Designing a minibinder for a VOC family protein from Streptomycetaceae

Target sequence: MPILKTYARLWADGLDHSLPLLRTLTGAEPDLLFRFHEIELAAIGDFLVIAGPPSERAKYAHASATVVVSDLDELSEALEAAGAVVTTPETASPTGRFLYARHADGAEVEYVEWVPELVRRIVHRSS

Starting binder sequence: NNILDEEEGVKYMKDLFKKNGISPEEFMKKQGLSEEEFRKFAAAMVLLSMFAPGMFKDAWDELFN

Structure prediction before any mutation:
Amino acid sequence: MPILKTYARLWADGLDHSLPLLRTLTGAEPDLLFRFHEIELAAIGDFLVIAGPPSERAKYAHASATVVVSDLDELSEALEAAGAVVTTPETASPTGRFLYARHADGAEVEYVEWVPELVRRIVHRSS
Amino acid sequence: NNILDEEEGVKYMKDLFKKNGISPEEFMKKQGLSEEEFRKFAAAMVLLSMFAPGMFKDAWDELFN
């Protein structure tokens, strides 16, 4: 269950304040720009910026990272053995599957497994 | 972006629409989206499912429930 990618979540009032610095620091353009209602998202480098009014972005503030793993079942077993709790059970998505887990220390993470084709594109590309 | 091109993203979303009995044409009409806007939305939704699939599920459920 090796970790393939980690995306740190950042919280902002708006993407227009966050993106100039992140473009400079990462040397990248966003892989994702998304808006739904008052929430804006950007995936850029190893960051995922979640922007919007505090009340709206608070819905997603419980998880501090998106962590992509090669095998979500192996990960789930390791989490349970370490005293973590799966707070959202394994759920399918168009590009793989995911779960939320809270570690024994209180940290909460969205754990994601991508379908193999997407793993190949991202892992091979990003080396 | 270097992950999925727009055409691939649109294909993923149209396949998902078909599996769920959703007409892309009816969706565009209901949401007031042009073909170009729909393609960008669809591609962005697929990328969202890669980086924040929980948020994808929330958006999906709101749009179709």

All structures and outcomes here come from computation, and none has been measured in an experiment.

Trial 1. With S49I, predicted binding suffers. Binder S49, in helix 3, hydrogen-bonds to target T95 and rests against the neighboring P94. Isoleucine touches both residues but has no hydroxyl, and the hydrogen bonding disappears, which probably explains the decline. The starting binder remains the template, the best design so far.

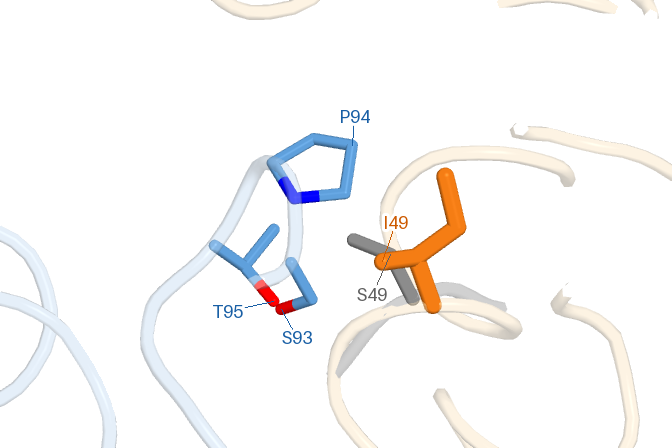
S49I beside target S93, P94 and T95, with the old side chain gray, the new one orange and target residues blue. Throughout, dashed lines are the polar contacts of just the one model drawn; the text goes by what most predictions agree on, which may be fewer bonds.

Trial 2. Relative to the template, L16A is predicted to favor complex formation. This helix 1 position touches target P94 with either side chain, while binder Y12 gains contact with target L118. The smaller alanine may let the helix settle more comfortably against the target. L16A joins the template.

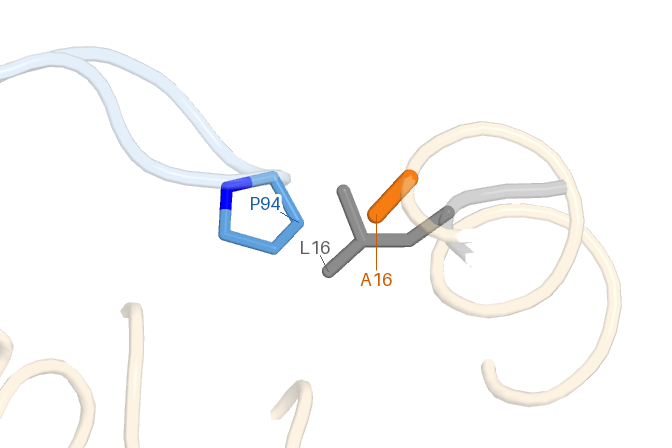
L16A beside target P94.

Trial 3. Here is what S49M, D58F and E62T do to the binder: they sharply lower its predicted affinity. M49 gives up the hydrogen bonding to target T95. In helix 4, F58 lies against target K59 and Y60 but loses the aspartate's hydrogen bond to Y60, and T62 loses the glutamate's bond to target H37. These polar losses may add up, although their shares cannot be separated. The template stays.

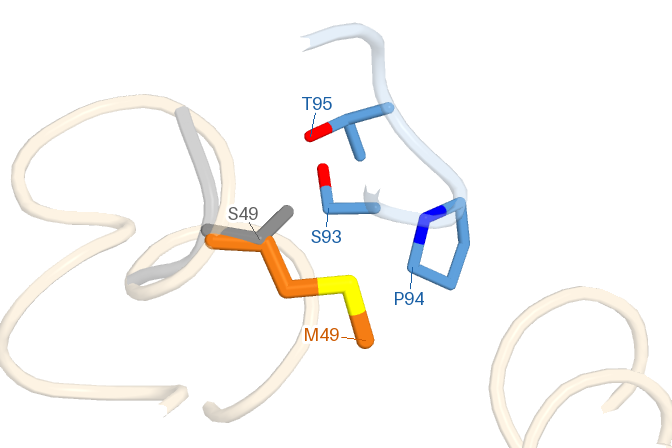
S49M with target S93, P94 and T95.

Trial 4. The binder is altered by F56P, and its modelled grip is greatly loosened. Binder F56, in helix 4, lies against target P94, whereas the mutant has no reliable bound pose. Proline removes the aromatic ring and the backbone NH, so lost packing and a distorted helix are both plausible causes. The mutation is dropped.

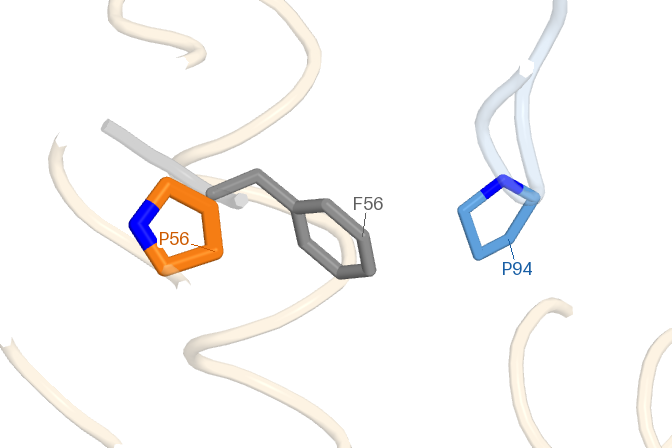
F56P next to target P94.

Trial 5. With N1S and P53G, affinity is expected to increase. Binder residue 1 only grazes the target before and after. At the start of helix 4, P53 sits against target F98, E110 and V112. Glycine gives up that packing but takes over a backbone hydrogen bond to E110 from binder G54, perhaps helped by its flexibility. In the N-terminal loop, binder N2 gains contact with target L32 and a hydrogen bond to the L33 backbone, while binder I3 pairs its backbone with that of target D31. Either mutation could be responsible, and both enter the template.

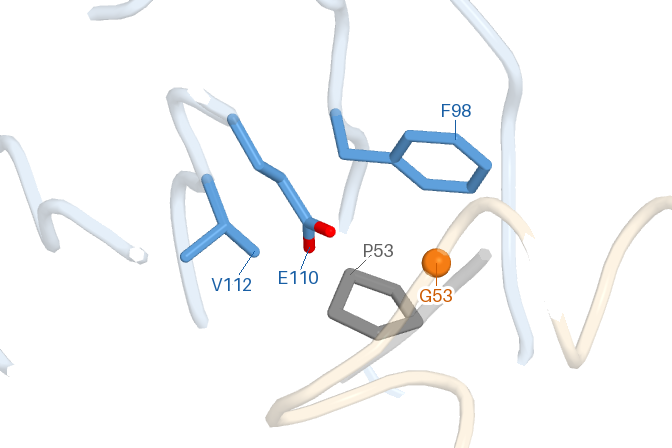
P53G with target F98, E110 and V112.

Trial 6. As for M55I, predicted binding is essentially unaffected. Binder M55, in helix 4, contacts target I39, L41 and Y60. Isoleucine retains L41 and Y60, which seems to be enough. The N-terminal hydrogen bonds gained in trial 5 vanish too, so they may matter little. The template keeps M55.

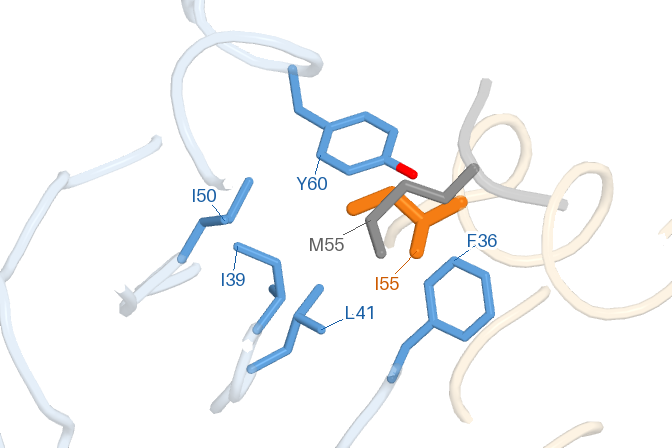
M55I among target F36, I39, L41, I50 and Y60.

Trial 7. Compared with the template, A16K with L48V is predicted to disfavor complex formation. Binder K16 still touches target P94 but puts a long, charged side chain where shrinking helped earlier. In helix 3, binder V48 keeps target F34 and L41 but trades F36 for L32. Crowding at 16 or a shorter reach at 48 could be the cause, and neither mutation is kept.

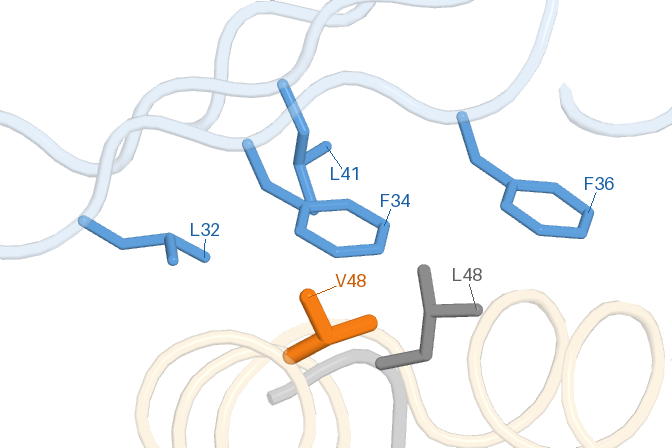
L48V with target L32, F34, F36 and L41.

Trial 8. Here is what E8A and Y12Q do in helix 1: they greatly lower computed affinity. Alanine removes binder E8's salt bridge to target R121, along with a possible repulsion from target E117. Binder Y12 covers target P94, T95 and L118 and hydrogen-bonds to E117, while glutamine retains only P94. The helix appears to lose much of its anchorage, though the blame cannot be divided. The template is unchanged.

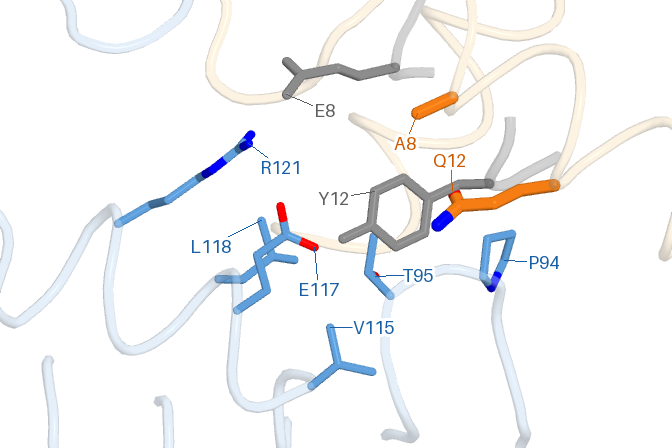
Y12Q and E8A with target P94, T95, V115, E117, L118 and R121.

Trial 9. The binder is altered by N2I and F56Y, and its predicted grip stays about as it was. Binder I2 merely brushes target D31, losing the asparagine's contacts with L32 and L33. Binder Y56 rests on target S93 and P94 just as phenylalanine does, suggesting that either ring suits this loop. Neither mutation is adopted here.

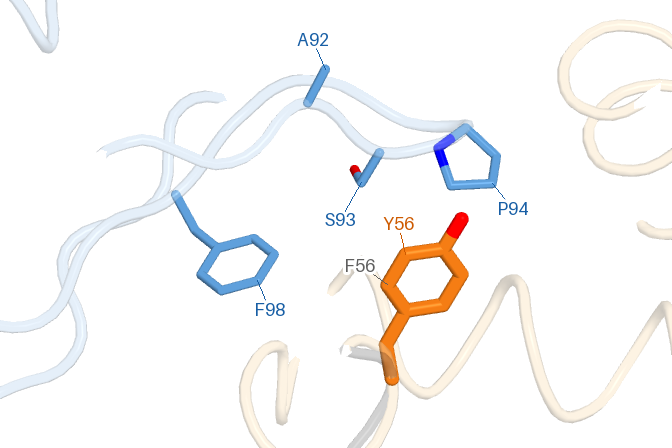
F56Y beside target A92, S93, P94 and F98.

Trial 10. With S49V and A52W, affinity is expected to fall steeply. No dependable pose emerges. Valine removes the hydroxyl that bonds to target T95. Binder A52, in the loop between helices 3 and 4, lightly touches target R9, L41, Y100 and E110, so tryptophan may be too large for the space they enclose. Both mutations are discarded.

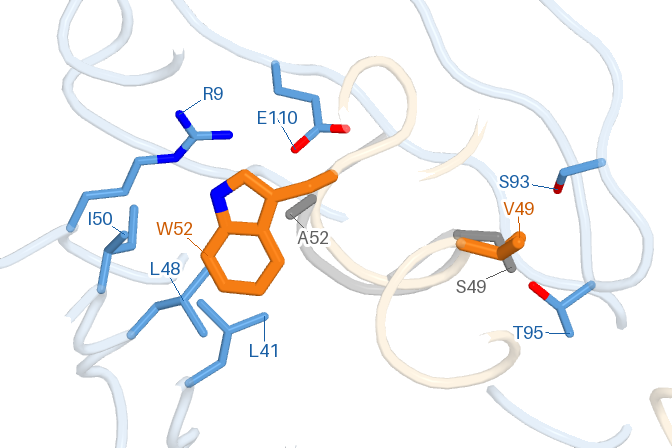
A52W and S49V with target R9, L41, L48, I50, S93, T95 and E110.

Trial 11. With M50L and M55A, modelled binding is about unchanged. Binder M50, in helix 3, contacts target T95, W114 and L118. Leucine, also hydrophobic, trades L118 for I122 and preserves a backbone hydrogen bond to W114. Binder A55 keeps only target Y60, so a long side chain seems dispensable there, although a new backbone hydrogen bond from binder F51 to target R9 may compensate. The template stands.

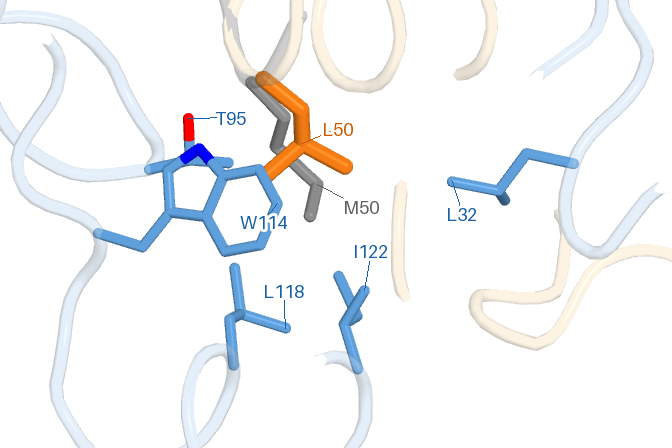
M50L among target L32, T95, W114, L118 and I122.

Trial 12. Relative to the template, V46I, L48V and M50R are predicted to disfavor complex formation strongly. All lie in helix 3. Binder I46 touches target P94 as valine does, and V48 again loses target F36. Binder R50 reaches target W114, L118 and I122 but brings a positive charge to this hydrophobic patch, close to target R121. Repulsion is a plausible contributor, though it is not tested alone. None is retained.

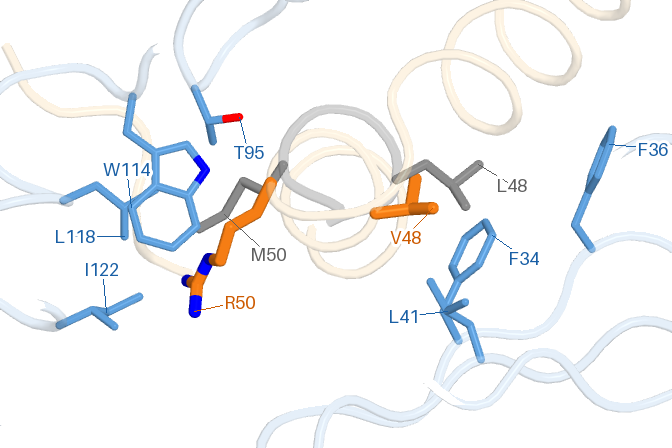
M50R and L48V with target F34, F36, L41, T95, W114, L118 and I122.

Trial 13. Here is what Y12W, A16L and K57T do: they lower predicted affinity by a wide margin. Binder W12 adds contact with target V115 but loses the tyrosine's hydrogen bond to E117. A16L reverses the helpful mutation of trial 2, still touching target P94. In helix 4, T57 loses the lysine's contact with target T88 and only skims T91 and F98. Extra bulk in helix 1 may fit poorly, but any of the three could contribute. The template is kept.

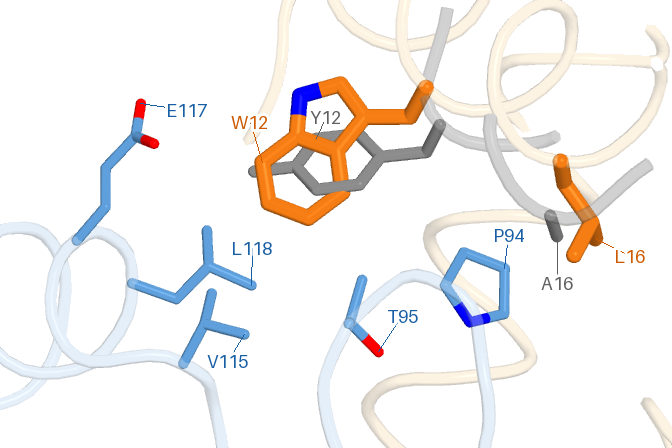
Y12W and A16L with target P94, T95, V115, E117 and L118.

Trial 14. The binder is altered by F17M, and its computed grip remains much the same. Neither side chain at this helix 1 position makes lasting contact with the target, which fits the neutral result. The template keeps F17.

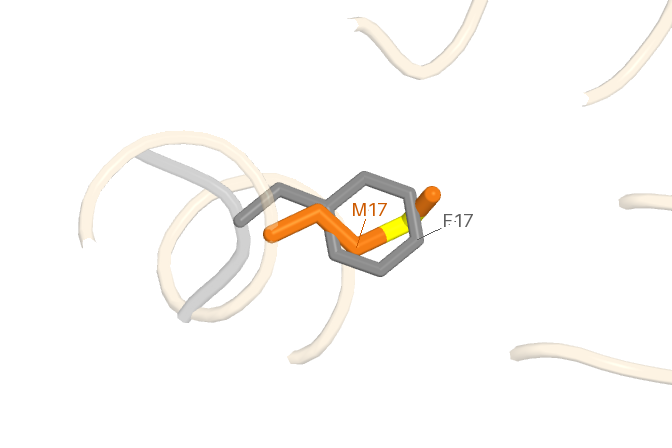
F17M, with no target residue near enough to draw.

Trial 15. With I3Y and M50Q, affinity is expected to decrease sharply. The binder shifts on the target. Binder Y3 hydrogen-bonds to target D31 but loses the isoleucine's contacts with R121 and I122. Binder Q50 still touches target W114 but loses its backbone hydrogen bond there, as well as T95 and L118. Polar glutamine probably suits this patch poorly, although the tyrosine may also drive the shift. Both are dropped.

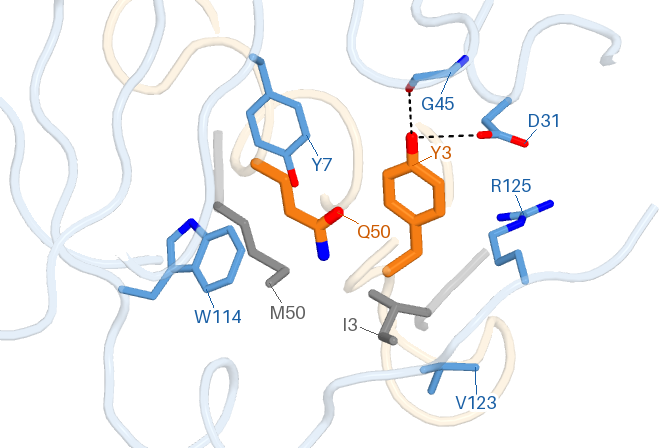
M50Q and I3Y, with the old binder laid onto the new pose, and target Y7, D31, G45, W114, V123 and R125.

Trial 16. With D5P, E7D and F56Y, predicted binding improves. Binder P5, in the N-terminal loop, just grazes target R121, where aspartate has no stable contact. Position 7, in helix 1, makes no lasting contact before or after, and Y56 keeps the ring against target S93 and P94. The contacts do not explain the gain, though proline might stiffen the loop. All three enter the template.

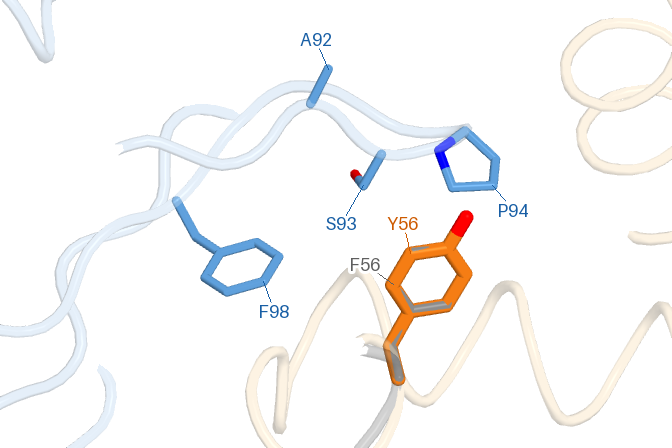
F56Y with target A92, S93, P94 and F98.

The best design carries N1S, D5P, E7D, L16A, P53G and F56Y. It is predicted to bind far better than the starting binder, with a confidently modelled interface.

Final binder sequence: SNILPEDEGVKYMKDAFKKNGISPEEFMKKQGLSEEEFRKFAAAMVLLSMFAGGMYKDAWDELFN

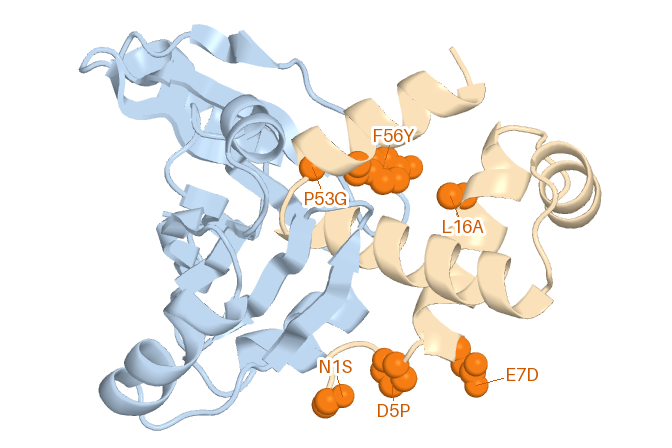
The final complex, with the target pale blue, the binder pale orange and side chains that differ from the start as orange spheres.

What does this target want? Around its P94 and T95 loop, the predictions favor a binder with serine at 49 for hydrogen bonding, a small residue at 16 and an aromatic ring at 56. Toward the target helix bearing E117, L118 and R121, they favor binder Y12, an acidic residue at 8, isoleucine at 3, and methionine or leucine at 50, which also meets target W114. Binder L48 covers target F34 and F36, while binder F51, never varied, contacts target Y7, L32 and W114. The best design also has glycine at 53, bonding to target E110, and aspartate at 58, bonding to target Y60. Binder positions 2, 17 and 55 appear tolerant.

The predictions argue against proline at binder position 56, hydrophobic replacements at 49 and long side chains at 16. With less certainty, because these mutations come only in combinations, they also disfavor a charged or polar residue at 50, valine at 48, a bulky residue at 52, and replacing E8 or Y12.